Student: The target is an acyltransferase from Bacteroidota: MGLFITGQNIEIGNNVVVNRKVYLDGRIGITIKNNISISPEVYIVSMEHDPNDPMFATRGGVVTIDDNVWIGARAMILPGVHIGEGAVVAASAVVTKDVEPYQIVAGVPARPIGNRSRRVDYRCTYFPWFDTDIQR

The starting antibody Fv, numbered sequentially along each chain, is: VH: EVQLVESGGGLVQPGGSLRLSCAASGFTFDDYYMHWVRQAPGKGLEWVAKIATWADITYYADSVKGRFTISADTSKNTAYLQMNSLRAEDTAVYYCSRQDYSYGEYNVEYWGQGTLVTVSS VL: DIQMTQSPSSLSASVGDRVTITCRASQDISLWLAWYQQKPGKAPKLLIYSAFLLLSGVPSRFSGSRSGTDFTLTISSLQPEDFATYYCQQKYSMYHRTFGQGTKVEIK

Modelled complex:
């Protein structure tokens, strides 16, 4: 009950933890790779309307989340964003641009605030009975 | 109006050096990736390098790694390609381009008109 | 390194023909595939991004599709202005970009 999914173009890899109240809009496409933790209330959207188009044409772009990424609670990942391997998205960040591998980004709009060690010895294990959770 | 203007091409001998410039206007330069793409006469497109202008993070094709350096000067809204140890196979038209952006102006790529580099004895 | 194998290298077609160009990635690239059109003496022009999304202003006779690592550009009814060279490009790797070899579409 805590996960909302719309659209059918969603691919999820192995060892992925998706916490309560996560929203996935896969109408364009969302690819979530392996060893990923998605904290509660994260929004990942692949579609929007173009506010600068006088006809408000539908626009979007595939969203990809690479291996070993951690996404903090209430973060928003906007259309067409690629989150590089090992990156960290801090809680409440609004990600409007690609995140380089092993970067830590925060804020609205998200900006680099540091780097993560390239040796990410990270287990994507979560207690699924807390909230609704998807393991694959 | 977004514009990209390449310059610095010309004739150079093998082993020589050139620096290409890509002067940018009409957008917030340090918000975008910038790329160099080349095309040898009568041949296909080959990606050369990119830079994340806000963080000075660079990536290169294997064919140029160690010889070419991409850089950016955000105070001048200009990207550069320093080409060293030039070879005949580096002869090409060199384009700069601004990578599409996921929100706001994404889905629109801008390319310059190219600058010719000829490496010949 | 991700290789993009594009075929055919050239084709001849008449106005009104349906034209299909294929591009195969050497590994999974998700939907990170772009199609470009290039006319002689001009910079390449982006047509399709995310495998199937048309850039604004691109005619609806162009379409893209994906089956696994195989990607297809289709021109449903070839027009005189469509005689050009077409390239695919993978945008999947954050470290490298790779173009296919190109497909020259010529008038029959």
């Amino acid at each position: 009950m805590g996960l909302f999914i719309t659209g059918q173009n969603i691919e999820i890899g192995n060892n992925v933890v998706v916490n309560r109240k996560v929203y996935l809009d896969g109408r364009i496409g969302i690819t979530i790779k392996n060893n990923i933790s998605i904290s509660p209330e994260v929004y990942i959207v692949s579609m929007e309307h173009d506010p600068n188009d006088p006809m408000f044409a539908t626009r979007g772009g595939v969203v990809t989340i690479d291996d070993n990424v951690w996404i903090g609670a209430r973060a928003m990942i906007l259309p067409g964003v690629h989150i590089g391997e090992g990156a960290v998205v801090a809680a409440s960040a609004v990600v409007t641009k690609d995140v380089e591998p092993y970067q830590i980004v925060a804020g609205v709009p998200a900006r680099p605030i540091g780097n993560r060690s390239r040796r990410v010895d990270y287990r994507c294990t979560y207690f699924p009975w807390f909230d609704t959770d998807i393991q694959r | 109006e977004v514009q990209l203007v390449e310059s610095g091409g010309g004739l150079v001998q093998p082993g020589g050096s050139l620096r290409l410039s890509c002067a940018a206007s009409g957008f917030t330069f340090d918000d975008y990736y910038m790329h160099w793409v080349r095309q040898a006469p009568g041949k296909g497109l080959e990606w050369v390098a990119k830079i994340a202008t806000w963080a000075d993070i660079t990536y290169y094709a294997d064919s140029v790694k160690g010889r070419f350096t991409i850089s950016a000067d955000t105070s001048k809204n200009t990207a550069y390609l320093q080409m060293n140890s030039l070879r005949a196979e580096d002869t090409a038209v060199y384009y700069c381009s601004r990578q599409d952006y996921s929100y706001g102006e994404y889905n629109v790529e801008y390319w310059g008109q190219g600058t010719l580099v000829t490496v010949s004895s | 390194d991700i290789q993009m194998t594009q075929s055919p290298s050239s084709l001849s077609a008449s106005v009104g023909d349906r034209v299909t160009i294929t591009c195969r990635a050497s590994q999974d690239i998700s939907l990170w595939l772009a199609w470009y059109q290039q006319k002689p003496g001009k910079a390449p022009k982006l047509l399709i991004y995310s495998a199937f999304l048309l850039l604004s202003g691109v005619p609806s006779r162009f379409s893209g599709s994906r089956s696994g690592t195989d990607f297809t550009l289709t021109i449903s009814s070839l027009q005189p202005e469509d005689f050009a060279t077409y390239y695919c490009q993978q945008k999947y790797s954050m470290y490298h970009r790779t173009f296919g070899q190109g497909t020259k579409v010529e008038i029959k």

Tutor: All structures and binding effects here are predictions and may be mistaken.

Student: The first variant makes the light-chain mutations L:Phe52→Ile and L:Met94→Leu. What happens?

Tutor: L:Phe52 rests against the target's Ile28, and L:Met94 against its His82, Asp98 and Pro101. Predicted affinity increases, so this becomes the parent. Leucine keeps those neighbors, isoleucine has no stable contact, and heavy-chain H:Asp31 gains a salt bridge to Arg111. (Target residues carry no prefix.) The aromatic ring seems dispensable, though neither mutation can be credited alone.

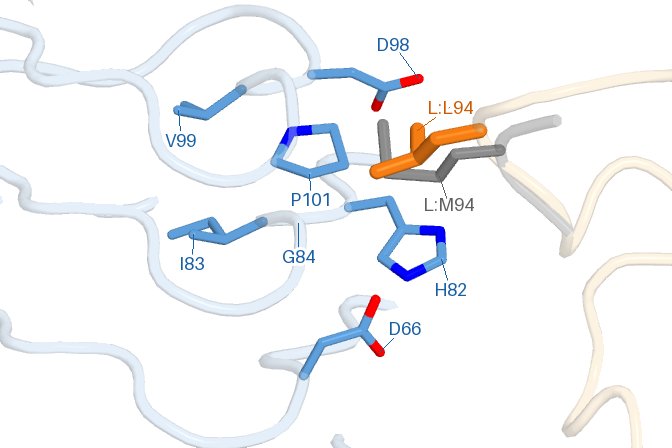
L:Met94→Leu near His82, Asp98 and Pro101, with the old side chain gray, the new one orange and target residues blue. Throughout, dashed lines are the polar contacts of just the one model drawn; the text follows the consensus of the predictions, so the two can differ.

Student: What about H:Tyr101→Trp with L:Ser50→Asp?

Tutor: H:Tyr101 lies against Lys97, while L:Ser50 touches Val62 and hydrogen-bonds to its backbone. The pair is predicted to be very harmful, leaving no reliable binding arrangement. Tryptophan may be too bulky, or aspartate's charge may be costly beside valine.

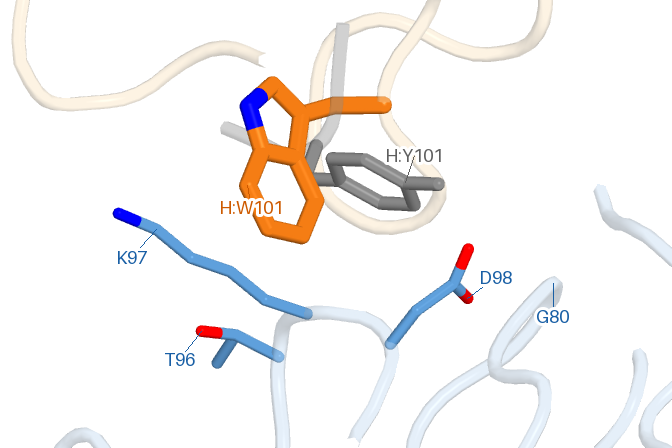
H:Tyr101→Trp near Thr96, Lys97 and Asp98.

Student: And H:Asp31→Leu with H:Tyr101→Arg?

Tutor: H:Asp31 has its Arg111 salt bridge and a backbone hydrogen bond to Lys97, which H:Tyr101 also touches. This ranks worse. Leucine keeps only the backbone bond, and arginine sits against Gly80. Removing an acid and adding a base probably suits this positive patch poorly.

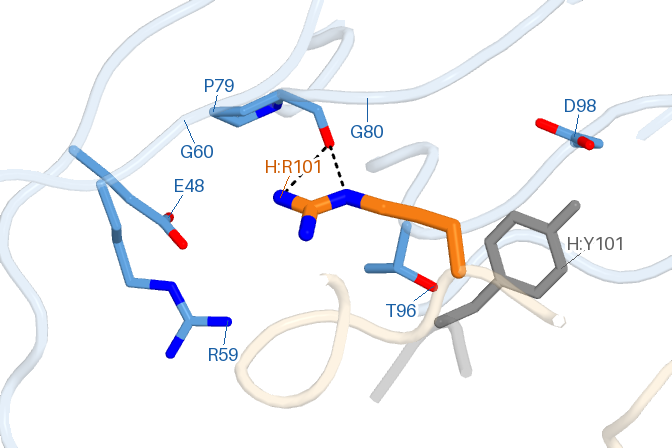
H:Tyr101→Arg near Gly80, Thr96 and Asp98.

Student: How do L:Tyr92→Asn and L:Leu94→Met fare?

Tutor: In CDR-L3, L:Tyr92 hydrogen-bonds to Lys33, packs on His82 and bonds to it through the backbone. L:Leu94 touches His82, Asp98 and Pro101. The variant ranks better and is the new parent. Asparagine retains the backbone bond, the restored methionine contacts His82, Gly84 and Pro101, and H:Ser102 and H:Tyr103 gain contacts with Gly80 and Glu48. A smaller residue at 92 may let CDR-H3 settle closer.

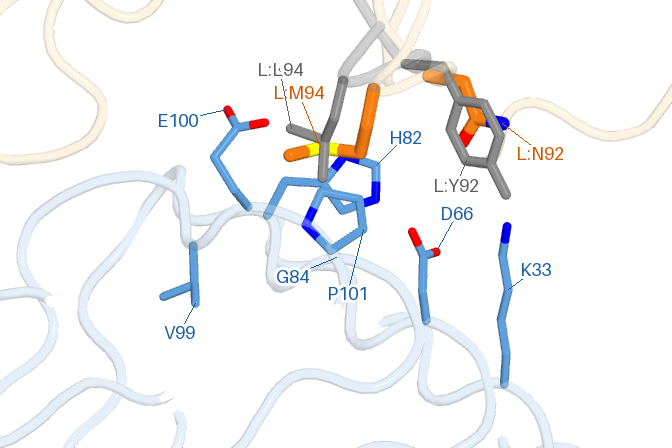
L:Tyr92→Asn and L:Leu94→Met near Lys33, His82 and Pro101.

Student: What do H:Asn107→Arg and L:Leu53→Ala do?

Tutor: H:Asn107 only grazes Gly60, while L:Leu53 covers Ile28 and Gly60. Predicted affinity decreases sharply. Arginine hydrogen-bonds to the Gly60 backbone, but alanine loses the packing. Lost hydrophobic contact could be responsible, as could a positive charge near Arg59.

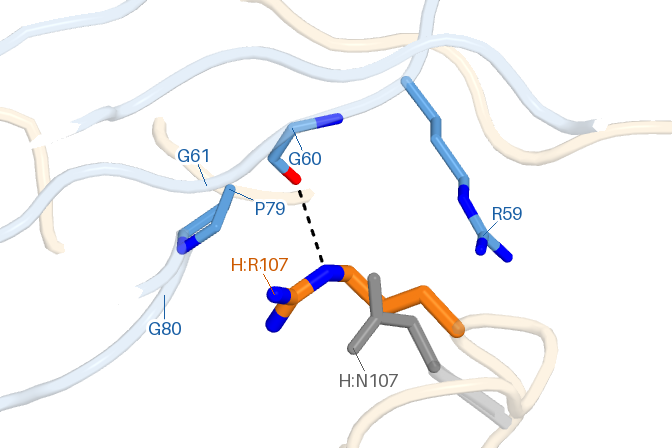
H:Asn107→Arg near Arg59, Gly60 and Gly61.

Student: Suppose we take H:Tyr33→Gly and H:Tyr59→Asp.

Tutor: Both tyrosines hydrogen-bond to Glu100, and H:Tyr33 also packs against it and Asp98. This is expected to hurt badly, and no credible complex emerges. Glycine removes a ring, and aspartate likely puts a repelling charge where Glu100 had a donor.

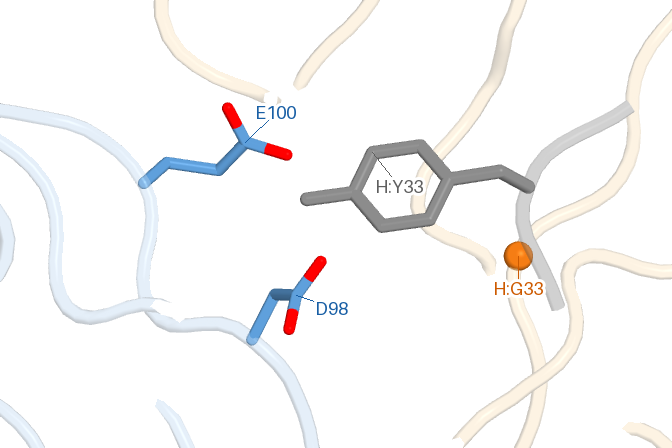
H:Tyr33→Gly near Asp98 and Glu100.

Student: What about H:Ala55→Thr with H:Gly104→Met?

Tutor: H:Ala55 brushes Gln103, and the H:Gly104 backbone bonds to Arg59. The pair is predicted to be harmless but no improvement, so the parent stays. Threonine reaches Pro112, methionine hardly meets Arg59, and the recently gained Gly80 and Glu48 contacts lapse. Gains and losses may cancel.

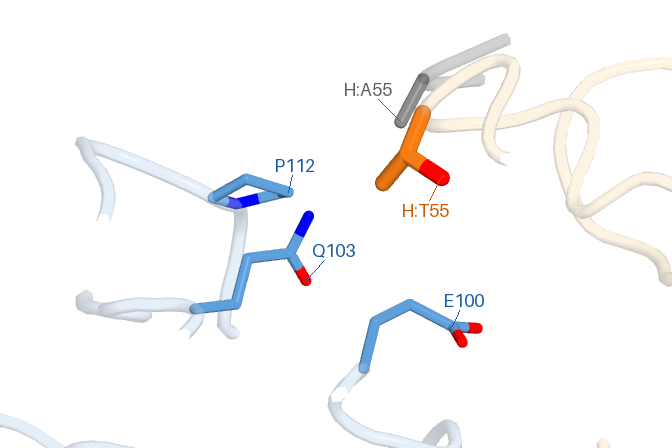
H:Ala55→Thr near Gln103 and Pro112.

Student: And H:Tyr103→Gly with L:Ser30→Ala?

Tutor: H:Tyr103 hydrogen-bonds to Glu48, pairs backbones with Thr96, and packs against both, plus Leu78 and Pro79. L:Ser30 hydrogen-bonds to Thr31. The variant ranks worse. Glycine and alanine make only glancing contact with Thr96 and Thr31, respectively. The missing ring is plausibly the larger cost, though the lost hydroxyl may contribute.

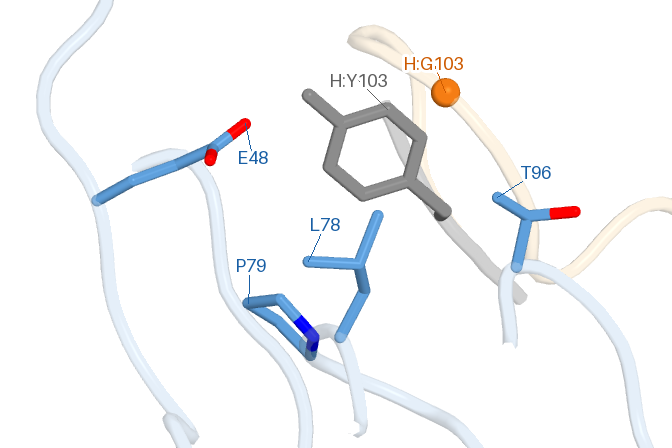
H:Tyr103→Gly near Glu48, Leu78, Pro79 and Thr96.

Student: How about H:Tyr59→Trp with L:Ser30→Pro?

Tutor: The old residues hydrogen-bond to Glu100 and Thr31, respectively. Predicted affinity decreases steeply, with no dependable placement on the target. Tryptophan may not reproduce the hydroxyl's reach, while proline cannot donate a hydrogen bond and may distort CDR-L1.

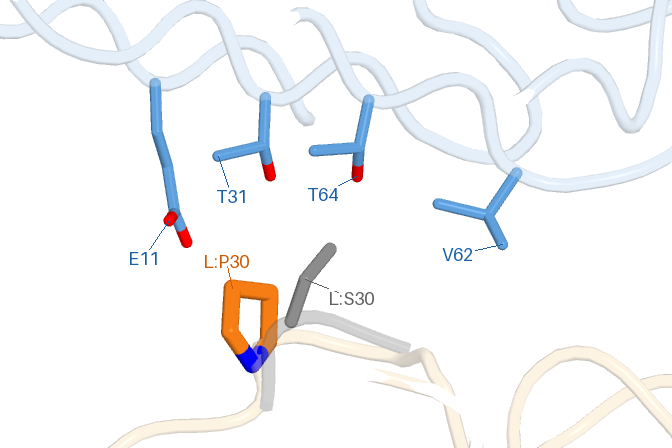
L:Ser30→Pro, overlaid on the parent's pose, near Glu11 and Thr31.

Student: What follows from L:Ile52→Phe and L:Lys91→Tyr?

Tutor: L:Ile52 has no lasting contact, and L:Lys91 just skims His82. The variant ranks far worse, and its binding arrangement is uncertain. The old contacts don't explain this. Since the starting design accommodates phenylalanine, suspicion falls on tyrosine disturbing CDR-L3.

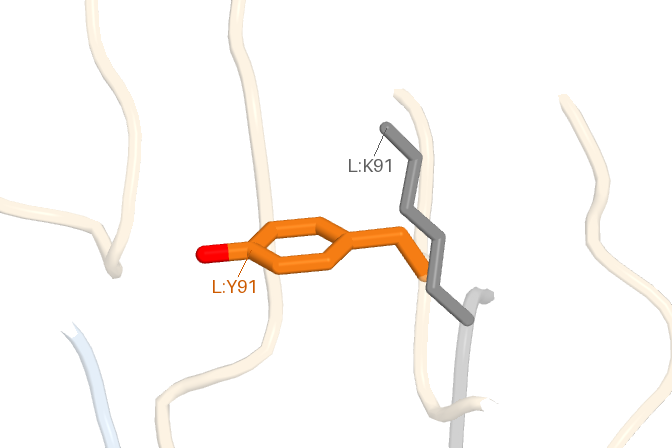
L:Lys91→Tyr, with no target residue close enough to show.

Student: What about H:Tyr33→Lys with L:Tyr49→Thr?

Tutor: H:Tyr33 packs on Asp98 and Glu100 and bonds to the latter. L:Tyr49, in the framework, hydrogen-bonds to the Gly60 backbone. These mutations are expected to hurt. Lysine forms salt bridges with both acids but no longer packs on Glu100, and threonine loses hold of the target. Exposed salt bridges may not repay what the tyrosines supplied.

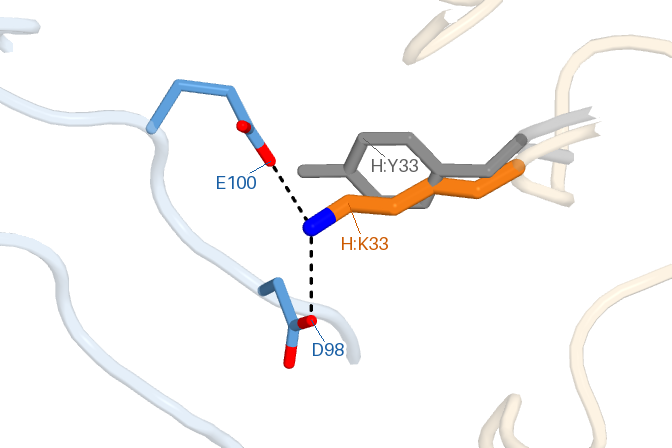
H:Tyr33→Lys near Asp98 and Glu100.

Student: And H:Tyr103→Gly with L:Met94→Gly?

Tutor: H:Tyr103 spans Glu48, Leu78, Pro79 and Thr96, while L:Met94 covers His82, Gly84 and Pro101. This is predicted to be very harmful, with no convincing complex. It fares worse than the earlier H:Tyr103→Gly variant, suggesting that the side chain at L:94 matters too.

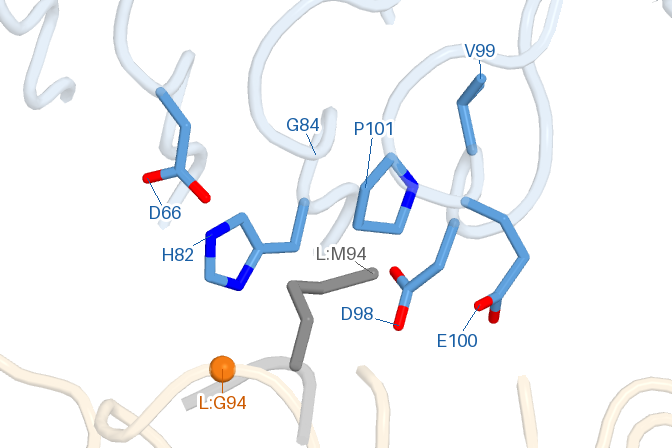
L:Met94→Gly, overlaid on the parent's pose, near His82, Gly84 and Pro101.

Student: How do L:Leu31→Tyr and L:Ser50→Tyr compare with the parent?

Tutor: Both old residues touch Val62, with serine also bonding to its backbone. The variant ranks much worse and cannot be positioned reliably. The rings probably crowd Val62.

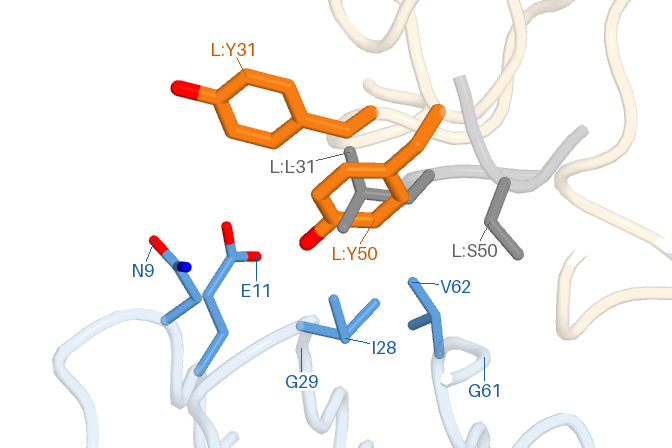
L:Leu31→Tyr and L:Ser50→Tyr near Ile28, Gly61 and Val62.

Student: What about H:Trp54→Tyr with H:Tyr103→Pro?

Tutor: H:Trp54 leans on Pro112, and H:Tyr103 holds the patch from Glu48 to Thr96. Predicted affinity decreases greatly. The new tyrosine keeps Pro112, adds Lys97, and hydrogen-bonds to Glu100 and the Asp98 backbone, but proline merely brushes Arg59. Losing the ring and the backbone NH at 103 likely outweighs those additions.

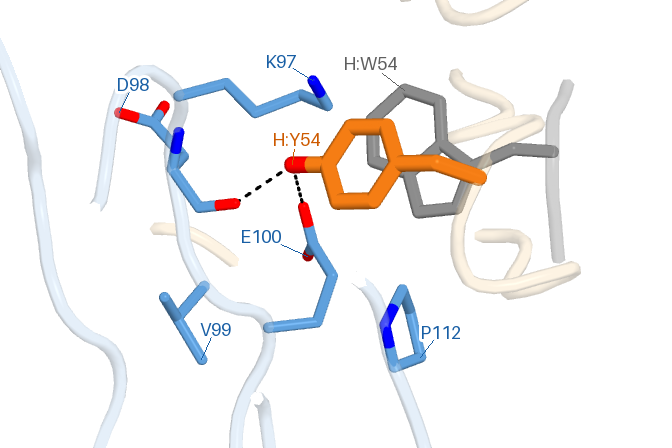
H:Trp54→Tyr near Lys97, Asp98, Glu100 and Pro112.

Student: And L:Ser30→His with L:Trp32→Asn?

Tutor: L:Ser30 bonds to Thr31. L:Trp32 bonds to Thr64 and packs against it, Val62, Val81 and His82. The pair is predicted to be helpful and is kept. Histidine rests on Thr31 and hydrogen-bonds to Glu11, while asparagine preserves the Thr64 bond. H:Tyr106 gains a bond to Glu48, and L:Asn92 switches from His82 to Lys33. Tryptophan's hydrogen bond may have mattered more than its bulk, though the mutations' effects cannot be separated.

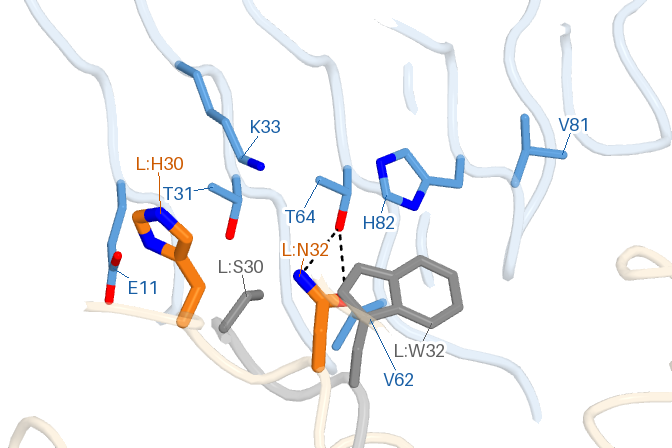
L:Ser30→His and L:Trp32→Asn near Glu11, Thr31, Val62 and Thr64.

Student: Which design is best overall?

Tutor: That last variant, which ranks far better than the start and has a confidently modelled interface. It carries L:Ser30→His, L:Trp32→Asn, L:Phe52→Ile and L:Tyr92→Asn: VH: EVQLVESGGGLVQPGGSLRLSCAASGFTFDDYYMHWVRQAPGKGLEWVAKIATWADITYYADSVKGRFTISADTSKNTAYLQMNSLRAEDTAVYYCSRQDYSYGEYNVEYWGQGTLVTVSS VL: DIQMTQSPSSLSASVGDRVTITCRASQDIHLNLAWYQQKPGKAPKLLIYSAILLLSGVPSRFSGSRSGTDFTLTISSLQPEDFATYYCQQKNSMYHRTFGQGTKVEIK

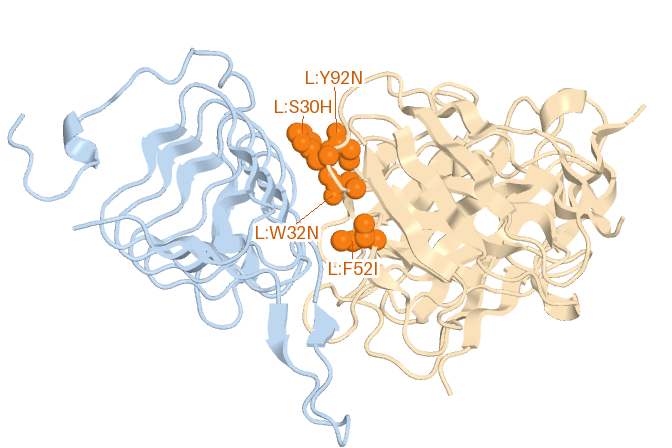
The final complex, with the target pale blue, the binder pale orange and side chains that differ from the start as orange spheres.

Student: What does this target want from a binder?

Tutor: The mutations come in pairs, so single-position lessons are inferences. The predictions favor heavy-chain tyrosines that combine packing and hydrogen bonding: H:Tyr33 and H:Tyr59 at Glu100, H:Tyr101 at Thr96 and Lys97, and H:Tyr103 and H:Tyr106 around Glu48 and Pro79.

On the light chain, they favor modest polar side chains at L:30, L:32 and L:92, facing Glu11, Thr64 and Lys33. L:Tyr49 and the small L:Ser50 meet exposed target backbone, while flexible hydrophobic residues suit L:53 against Ile28 and L:94 against His82 and Pro101.

They disfavor crowding Val62, adding an acid beside Glu100, adding positive charge near Lys97, and replacing H:Tyr103 with glycine or proline.